# Reading a minibinder interface against a helix-turn-helix regulator

How does a helical binder hold a surface that mixes oily side chains, acidic groups and exposed loop backbone? Each calls for different chemistry, and the binder must supply them all within a small area. Our site belongs to a helix-turn-helix transcriptional regulator from Pseudomonadota, possibly one domain of the full protein.

Target: MPIPVTPPRNHIRLALRTIRKACGLSQEAFALISSRTYVSTLERGLKSPTLNKIDELAEVMQIHPLTLLVLAYAEPGHLDECQKLMNQVTSELSRLTITD

Starting 93-residue binder: SELRRLERRLRRFLRRRGYSEEDIRSVVEAVRLLIRGGSSEETRRALRRLKRILGREEDAIIILAIAARYMPSEEDREEARRQLREILRRRNQ

All structures and binding outcomes here are computed rather than measured. Each step alters the incumbent, the best binder so far. Residues belong to the binder unless marked as the target's.

## Step 1: R to Y at position 91

Problem: Is this change predicted to help, hurt or do nothing?

Solution: It hurts badly. R91, on helix 5, hydrogen-bonds to the backbone of target G24, in a loop. With tyrosine, no reliable complex emerges. A rigid ring probably cannot replace arginine's long, flexible reach.

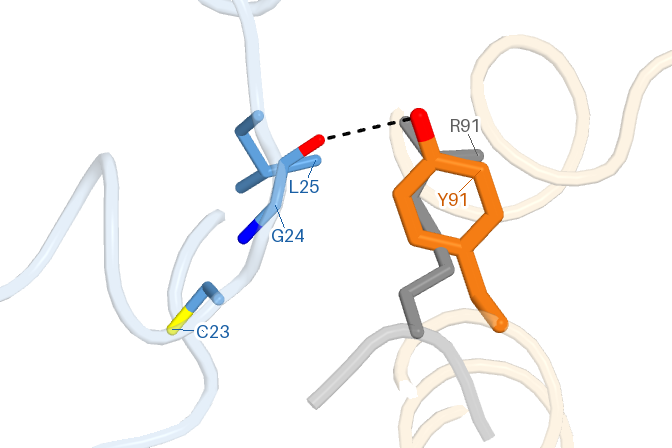
R to Y at position 91 near target C23, G24 and L25, with the old side chain gray, the new orange and the target's residues blue. Dashes in these pictures mark polar contacts in a single prediction; the text follows the consensus of the predictions, so the two can differ.

## Step 2: R to N at position 69

Problem: How does this affect modelled recognition of the target?

Solution: Recognition suffers greatly. From helix 4, R69 lies against target I33 and E56 and forms a salt bridge with the latter. Asparagine leaves the binder's placement uncertain, plausibly because it has neither the length nor the charge for this partly oily, partly acidic patch.

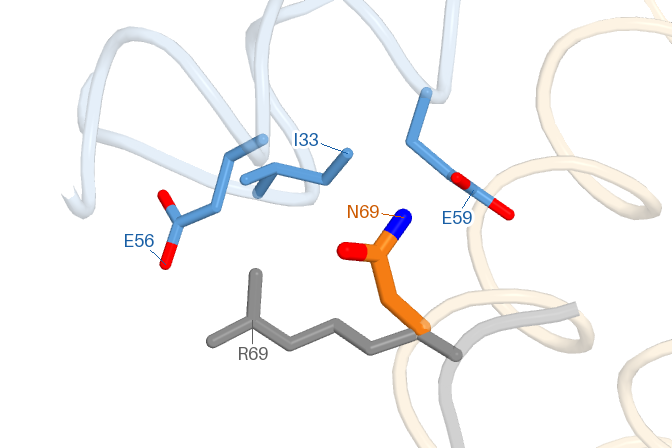
R to N at position 69 near target I33, E56 and E59.

## Step 3: I to F at position 66

Problem: Will the binder be predicted to engage more strongly?

Solution: Yes, more strongly. Both side chains reach from helix 4 to target L32, and the broad ring may cover that leucine better. The gain comes even though L10 loses touch with target L32 and F13 with target E28. This design becomes the incumbent.

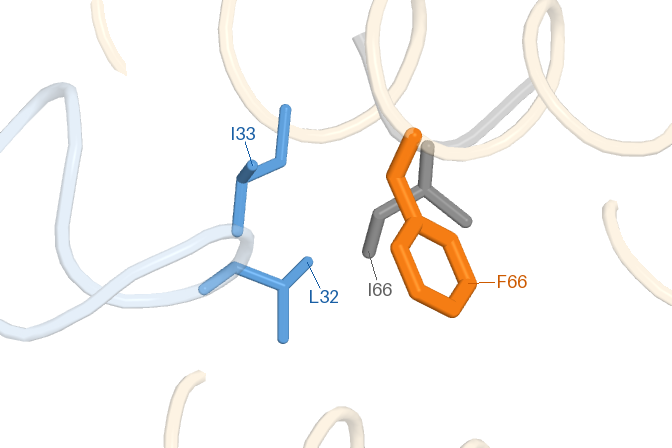
I to F at position 66 near target L32 and I33.

## Step 4: F to N at position 66 and L to A at 88

Problem: Is the computed effect on affinity enhancing, neutral or detrimental?

Solution: Strongly detrimental, with no dependable arrangement found. F66 covers target L32, while L88 on helix 5 nestles against target L25, M61 and Q62. Both changes remove hydrophobic surface, so either could be responsible.

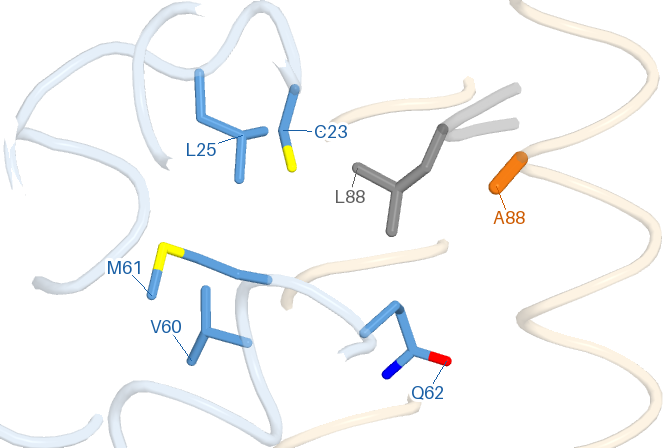
L to A at position 88 near target C23, L25, V60, M61 and Q62.

## Step 5: I to S at position 62 and L to I at 88

Problem: Is predicted binding worse or better?

Solution: Much better, and both changes carry forward. On helix 4, I62 rests against target A29 and L32, whereas S62 hydrogen-bonds to the backbone of target A29. I88 keeps target M61 and Q62 but trades L25 for C23. E58 also gains packing against target S26, and A65 against target E59. The helices may be seating more snugly, though we cannot divide the credit.

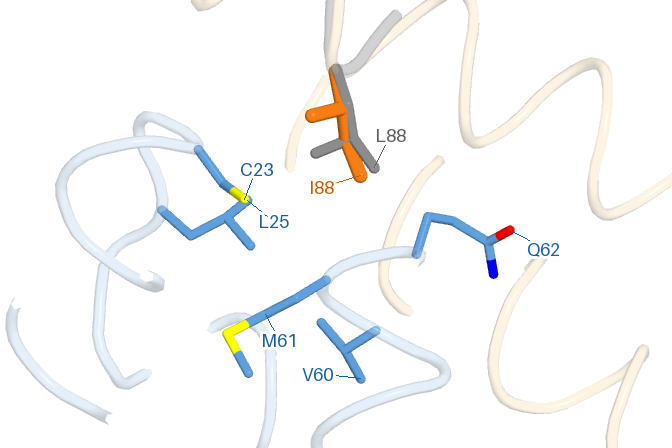
L to I at position 88 near target C23, L25, V60, M61 and Q62.

## Step 6: E to D at position 58, F to Y at 66, R to K at 69 and R to S at 81

Problem: Do these changes help or hurt in the model?

Solution: They hurt greatly. D58 keeps its hydrogen bonding to target S26 but stops packing there, and Y66 still meets target L32. K69 exchanges contact with target I33 for a salt bridge to target E56. On helix 5, S81 reduces a salt bridge with target E59 to a hydrogen bond and leaves target Q62. New bonds from R9 to the target's backbone do not rescue the design.

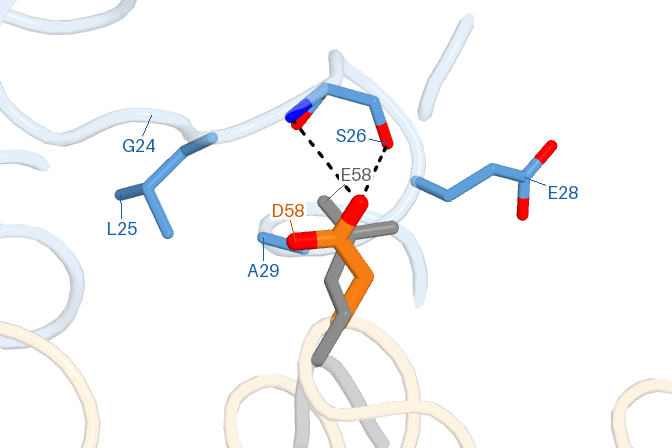
E to D at position 58 near target G24, L25, S26, E28 and A29.

## Step 7: E to D at position 58

Problem: What happens to predicted recognition with this change alone?

Solution: It suffers severely. E58, on helix 4, hydrogen-bonds to the side chain and backbone of target S26 and packs against target S26 and A29. Aspartate keeps only the side-chain bond, and R16 loses its salt bridge to target E28. The charge is unchanged, so reach seems to be what matters.

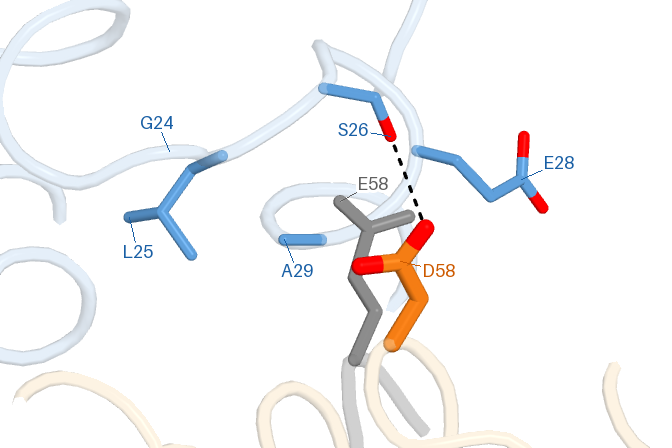
E to D at position 58 beside target S26 and A29.

## Step 8: I to W at position 61, S to W at 62, F to V at 66 and R to F at 91

Problem: Should we expect stronger engagement?

Solution: No, far weaker, and the model cannot settle on a complex. Tryptophans may crowd helix 4, where I61 grazes target L25 and V60 and S62 bonds to target A29. Valine offers target L32 less surface, and phenylalanine cannot hydrogen-bond to target G24.

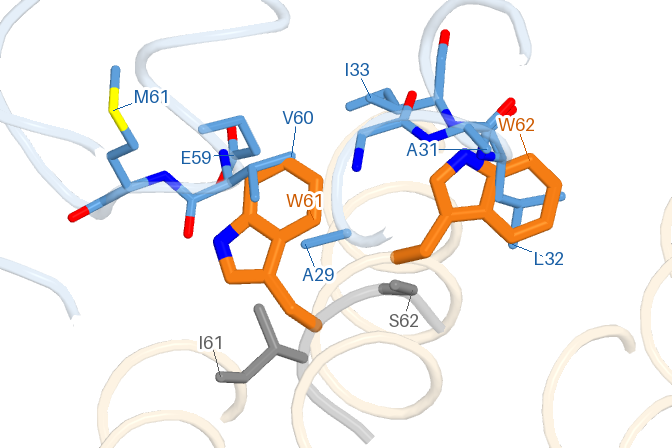
S to W at position 62 and I to W at 61, laid onto the incumbent's pose near target A29, L32, I33 and V60.

## Step 9: R to Y at position 16, E to F at 58, R to T at 91 and N to L at 92

Problem: How would you classify the predicted effect on affinity?

Solution: Highly detrimental, with no trustworthy docking. The changes remove R16's salt bridge from helix 1 to target E28, along with the side chains that bond to target S26 and G24. N92 only brushes target A22 and C23. The polar losses are likely culprits, but none is isolated.

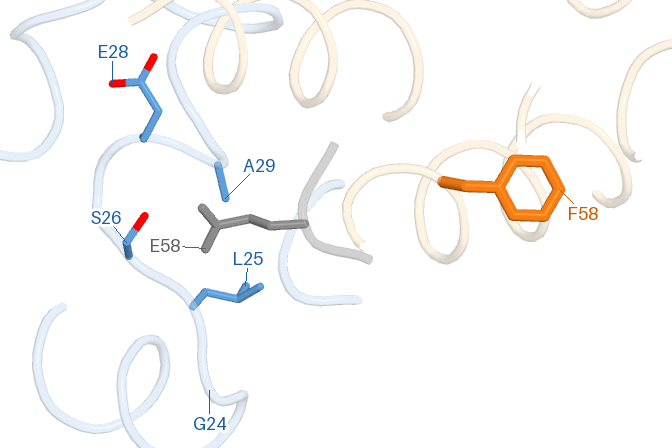
E to F at position 58, laid onto the incumbent's pose near target S26, E28 and A29.

## Step 10: R to E at position 17, I to L at 61, F to R at 66 and R to E at 91

Problem: Does modelled binding get better or worse?

Solution: Far worse, and the placement becomes unreliable. R17 and I61 make only glancing contacts, although E17 could repel nearby target E28. R66 brings charge to oily target L32, and E91 cannot donate a hydrogen bond to target G24. Any of these may contribute.

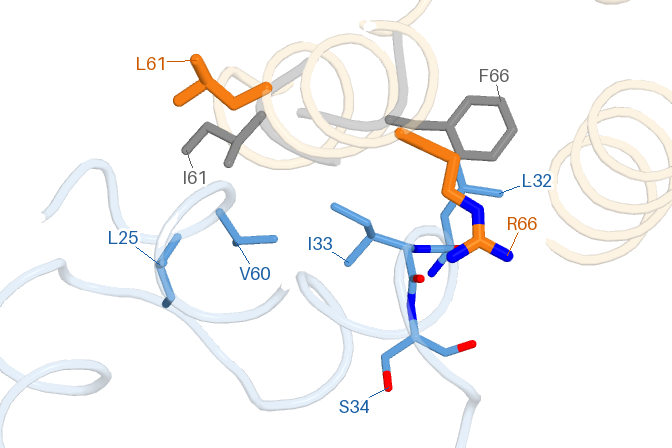
F to R at position 66 and I to L at 61, laid onto the incumbent's pose near target L25, L32, I33 and V60.

## Step 11: L to F at position 10, F to Q at 66, R to W at 85 and R to K at 91

Problem: Would you rate the predicted effect helpful, harmful or neutral?

Solution: Very harmful, leaving no convincing complex. Beforehand, L10 skims target L32, F66 packs against it, and R85 leans on target Q62. Lysine preserves the charge facing target G24, but with so much else altered we cannot tell whether it could stand in for R91.

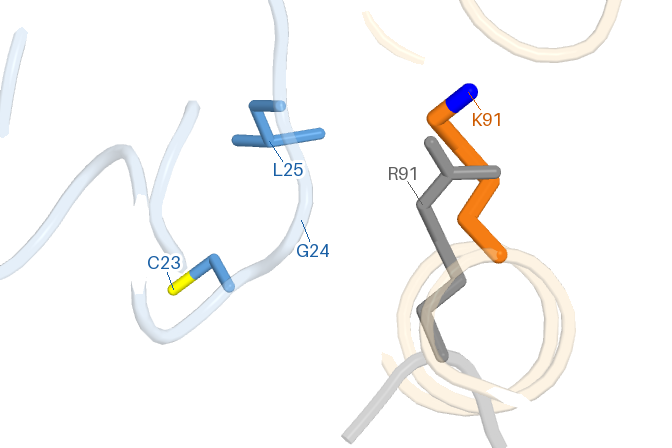
R to K at position 91 near target C23, G24 and L25.

## Step 12: F to H at position 13, F to M at 66, A to L at 68 and R to N at 85

Problem: How does recognition fare in the prediction?

Solution: It suffers. H13 and M66 still touch target L32, and N85 still touches target Q62. L68 presses on target E59, which alanine hardly reaches, while A65 loses that contact. Perhaps the phenylalanines suit target L32 better, but these largely preserved contacts do not explain the decline.

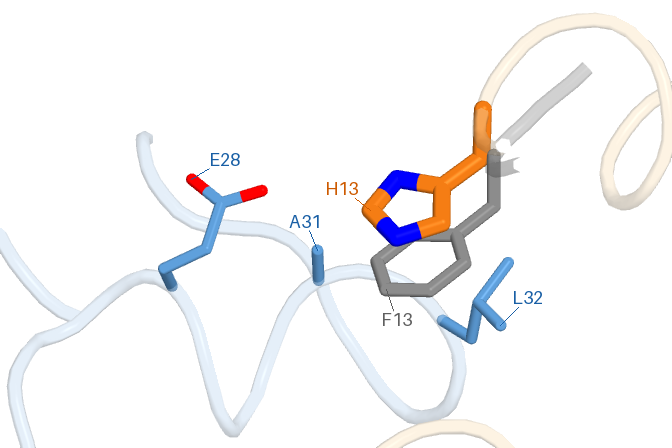
F to H at position 13 near target E28, A31 and L32.

## Step 13: E to L at position 7, T to A at 43, R to N at 56 and L to A at 84

Problem: Will computed engagement be stronger?

Solution: Yes, and this becomes the incumbent. Positions 7 (helix 1), 43 (helix 3) and 56 (a loop) have no lasting target contact before or after. On helix 5, A84 meets target Q62 just as leucine does. The contacts offer no explanation, so the benefit may be indirect.

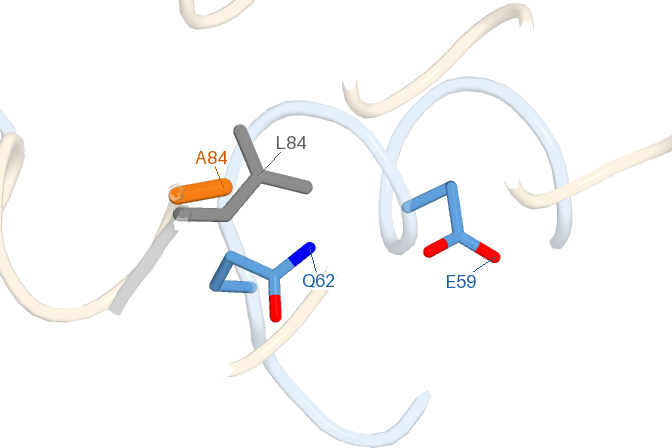
L to A at position 84 near target E59 and Q62.

## Step 14: E to D at position 58, S to R at 62, I to L at 63 and N to L at 92

Problem: Is this enhancing, neutral or detrimental for modelled affinity?

Solution: Severely detrimental, with the binder's position left in doubt. Shortening E58 is already costly by itself, and arginine may not fit where S62 meets target A29. I63 and N92 lie at the fringe, just brushing target L32 and A22, respectively.

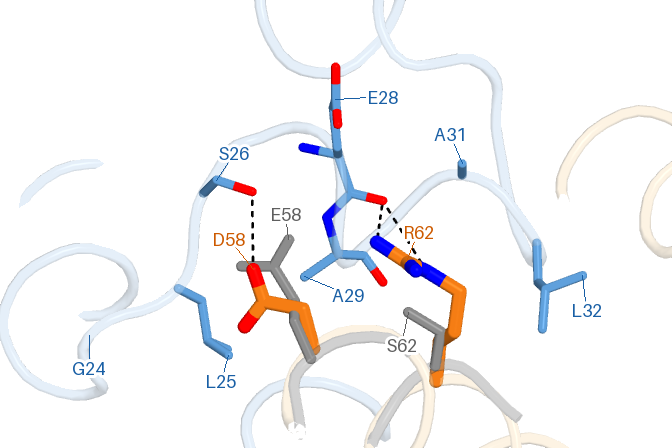
S to R at position 62 and E to D at 58 near target S26, A29 and L32.

## Step 15: A to Y at position 68

Problem: Is binding expected to be worse or better?

Solution: Much worse. Tyrosine reaches from helix 4 to target E59, which alanine scarcely touches. R69 shifts from target E59 to a salt bridge with E56, R81 leaves target Q62, and I88 trades target M61 for L25. The ring appears to gain its contact by unseating its neighbours.

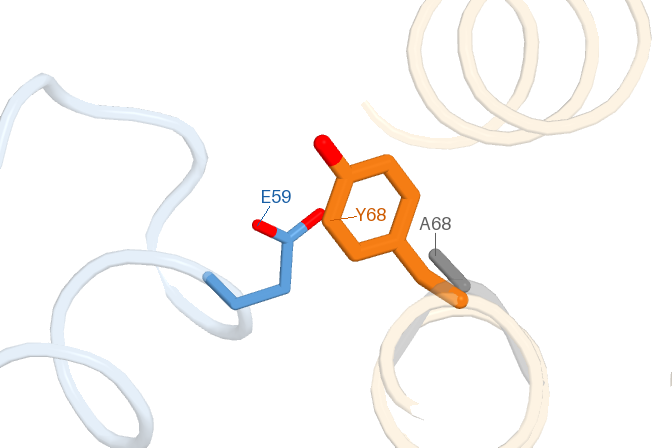
A to Y at position 68 near target E59.

## Step 16: F to L at position 66

Problem: Does the prediction say this helps or hurts?

Solution: It hurts. Leucine still meets target L32, and S62 and A68 even gain packing against target L32 and E59, respectively. Since isoleucine also trails phenylalanine here, ring shape probably matters beyond simple oiliness.

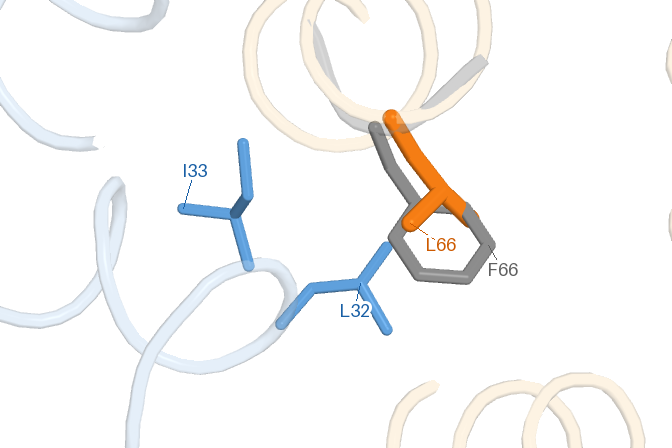
F to L at position 66 near target L32 and I33.

## Step 17: F to W at position 13, S to Q at 62, R to N at 69 and R to Y at 91

Problem: What do these changes do to computed recognition?

Solution: It falls sharply, and no credible complex appears. Larger side chains replace F13 at target L32 and S62 at target A29. Also gone are R91, bonded to target G24, and R69, which now lies along target I33 and E59 and hydrogen-bonds to target N52. Each arginine change is damaging alone in the starting design, so they may suffice here.

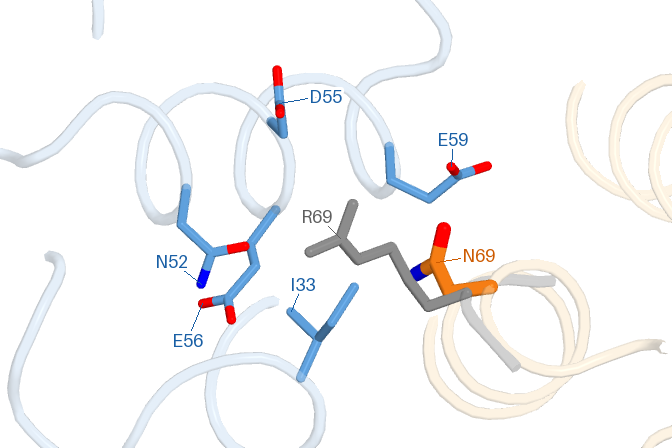
R to N at position 69, laid onto the incumbent's pose near target I33, N52, E56 and E59.

## Step 18: F to R at position 13

Problem: Will the modelled binder hold the target more strongly?

Solution: No, less strongly. F13 simply packs against target L32. Arginine keeps that contact and adds hydrogen bonds to the backbone of target L32, I33 and S34. However, F66 loses target L32, R69 loses target I33, and R17 replaces R16 opposite target E28. The new bonds seem not to repay the lost packing.

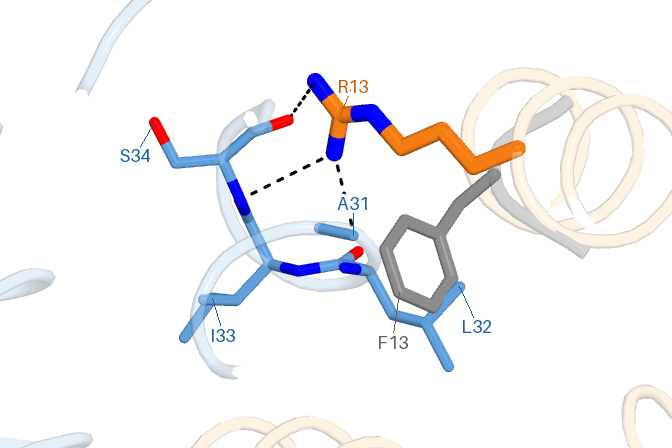
F to R at position 13, with the old binder laid onto the new pose near target A31, L32, I33 and S34.

## Step 19: R to H at position 69 and R to L at 81

Problem: How should we classify the predicted effect on affinity?

Solution: Strongly detrimental. H69 keeps target I33 and hydrogen-bonds to target E59, but loses target N52. L81 gives up the salt bridge to target E59 and hardly reaches target Q62. Although R77 now pairs with target E59, removing positive charge beside this acidic helix is a plausible cause.

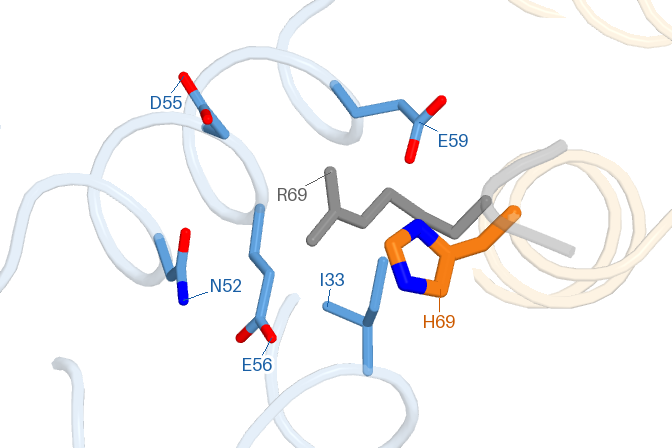
R to H at position 69 near target I33, N52, D55, E56 and E59.

## What this target wants

The best design is the incumbent from step 13, which carries the changes of steps 3, 5 and 13. Its interface is predicted with confidence, and its computed binding is far better than at the start.

Final binder: SELRRLLRRLRRFLRRRGYSEEDIRSVVEAVRLLIRGGSSEEARRALRRLKRILGNEEDAISILAFAARYMPSEEDREEARRQAREIIRRRNQ

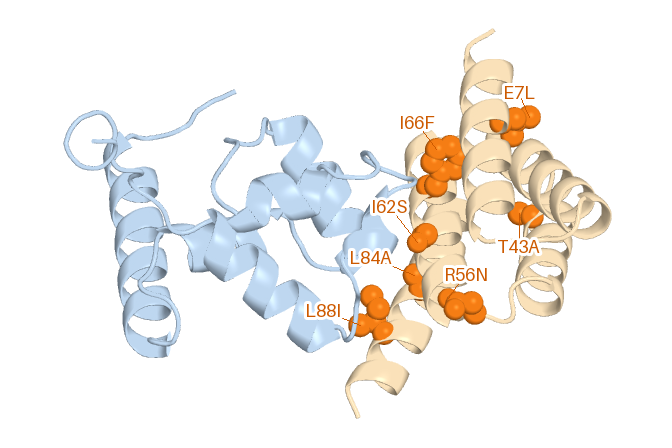
The final complex, with the target pale blue, the binder pale orange and side chains that differ from the start as orange spheres.

The predictions favor a hydrophobic cover for target L32, built from L10 and the rings of F13 and F66. Around it they favor long polar side chains: E58 for target S26, R91 for the backbone of target G24, and R69 between target I33 and the acidic helix. R81 and R16 supply salt bridges to target E59 and E28, though neither is tested alone. Small S62 at target A29 and hydrophobic I88 at target C23, M61 and Q62 are favored as a pair.

The predictions argue against shortening positions 58 or 69, placing tyrosine at 68 or 91, and exchanging the ring at 66 for an aliphatic chain. They also warn against adding hydrogen bonds from position 13 at the expense of the packing around target L32 and I33.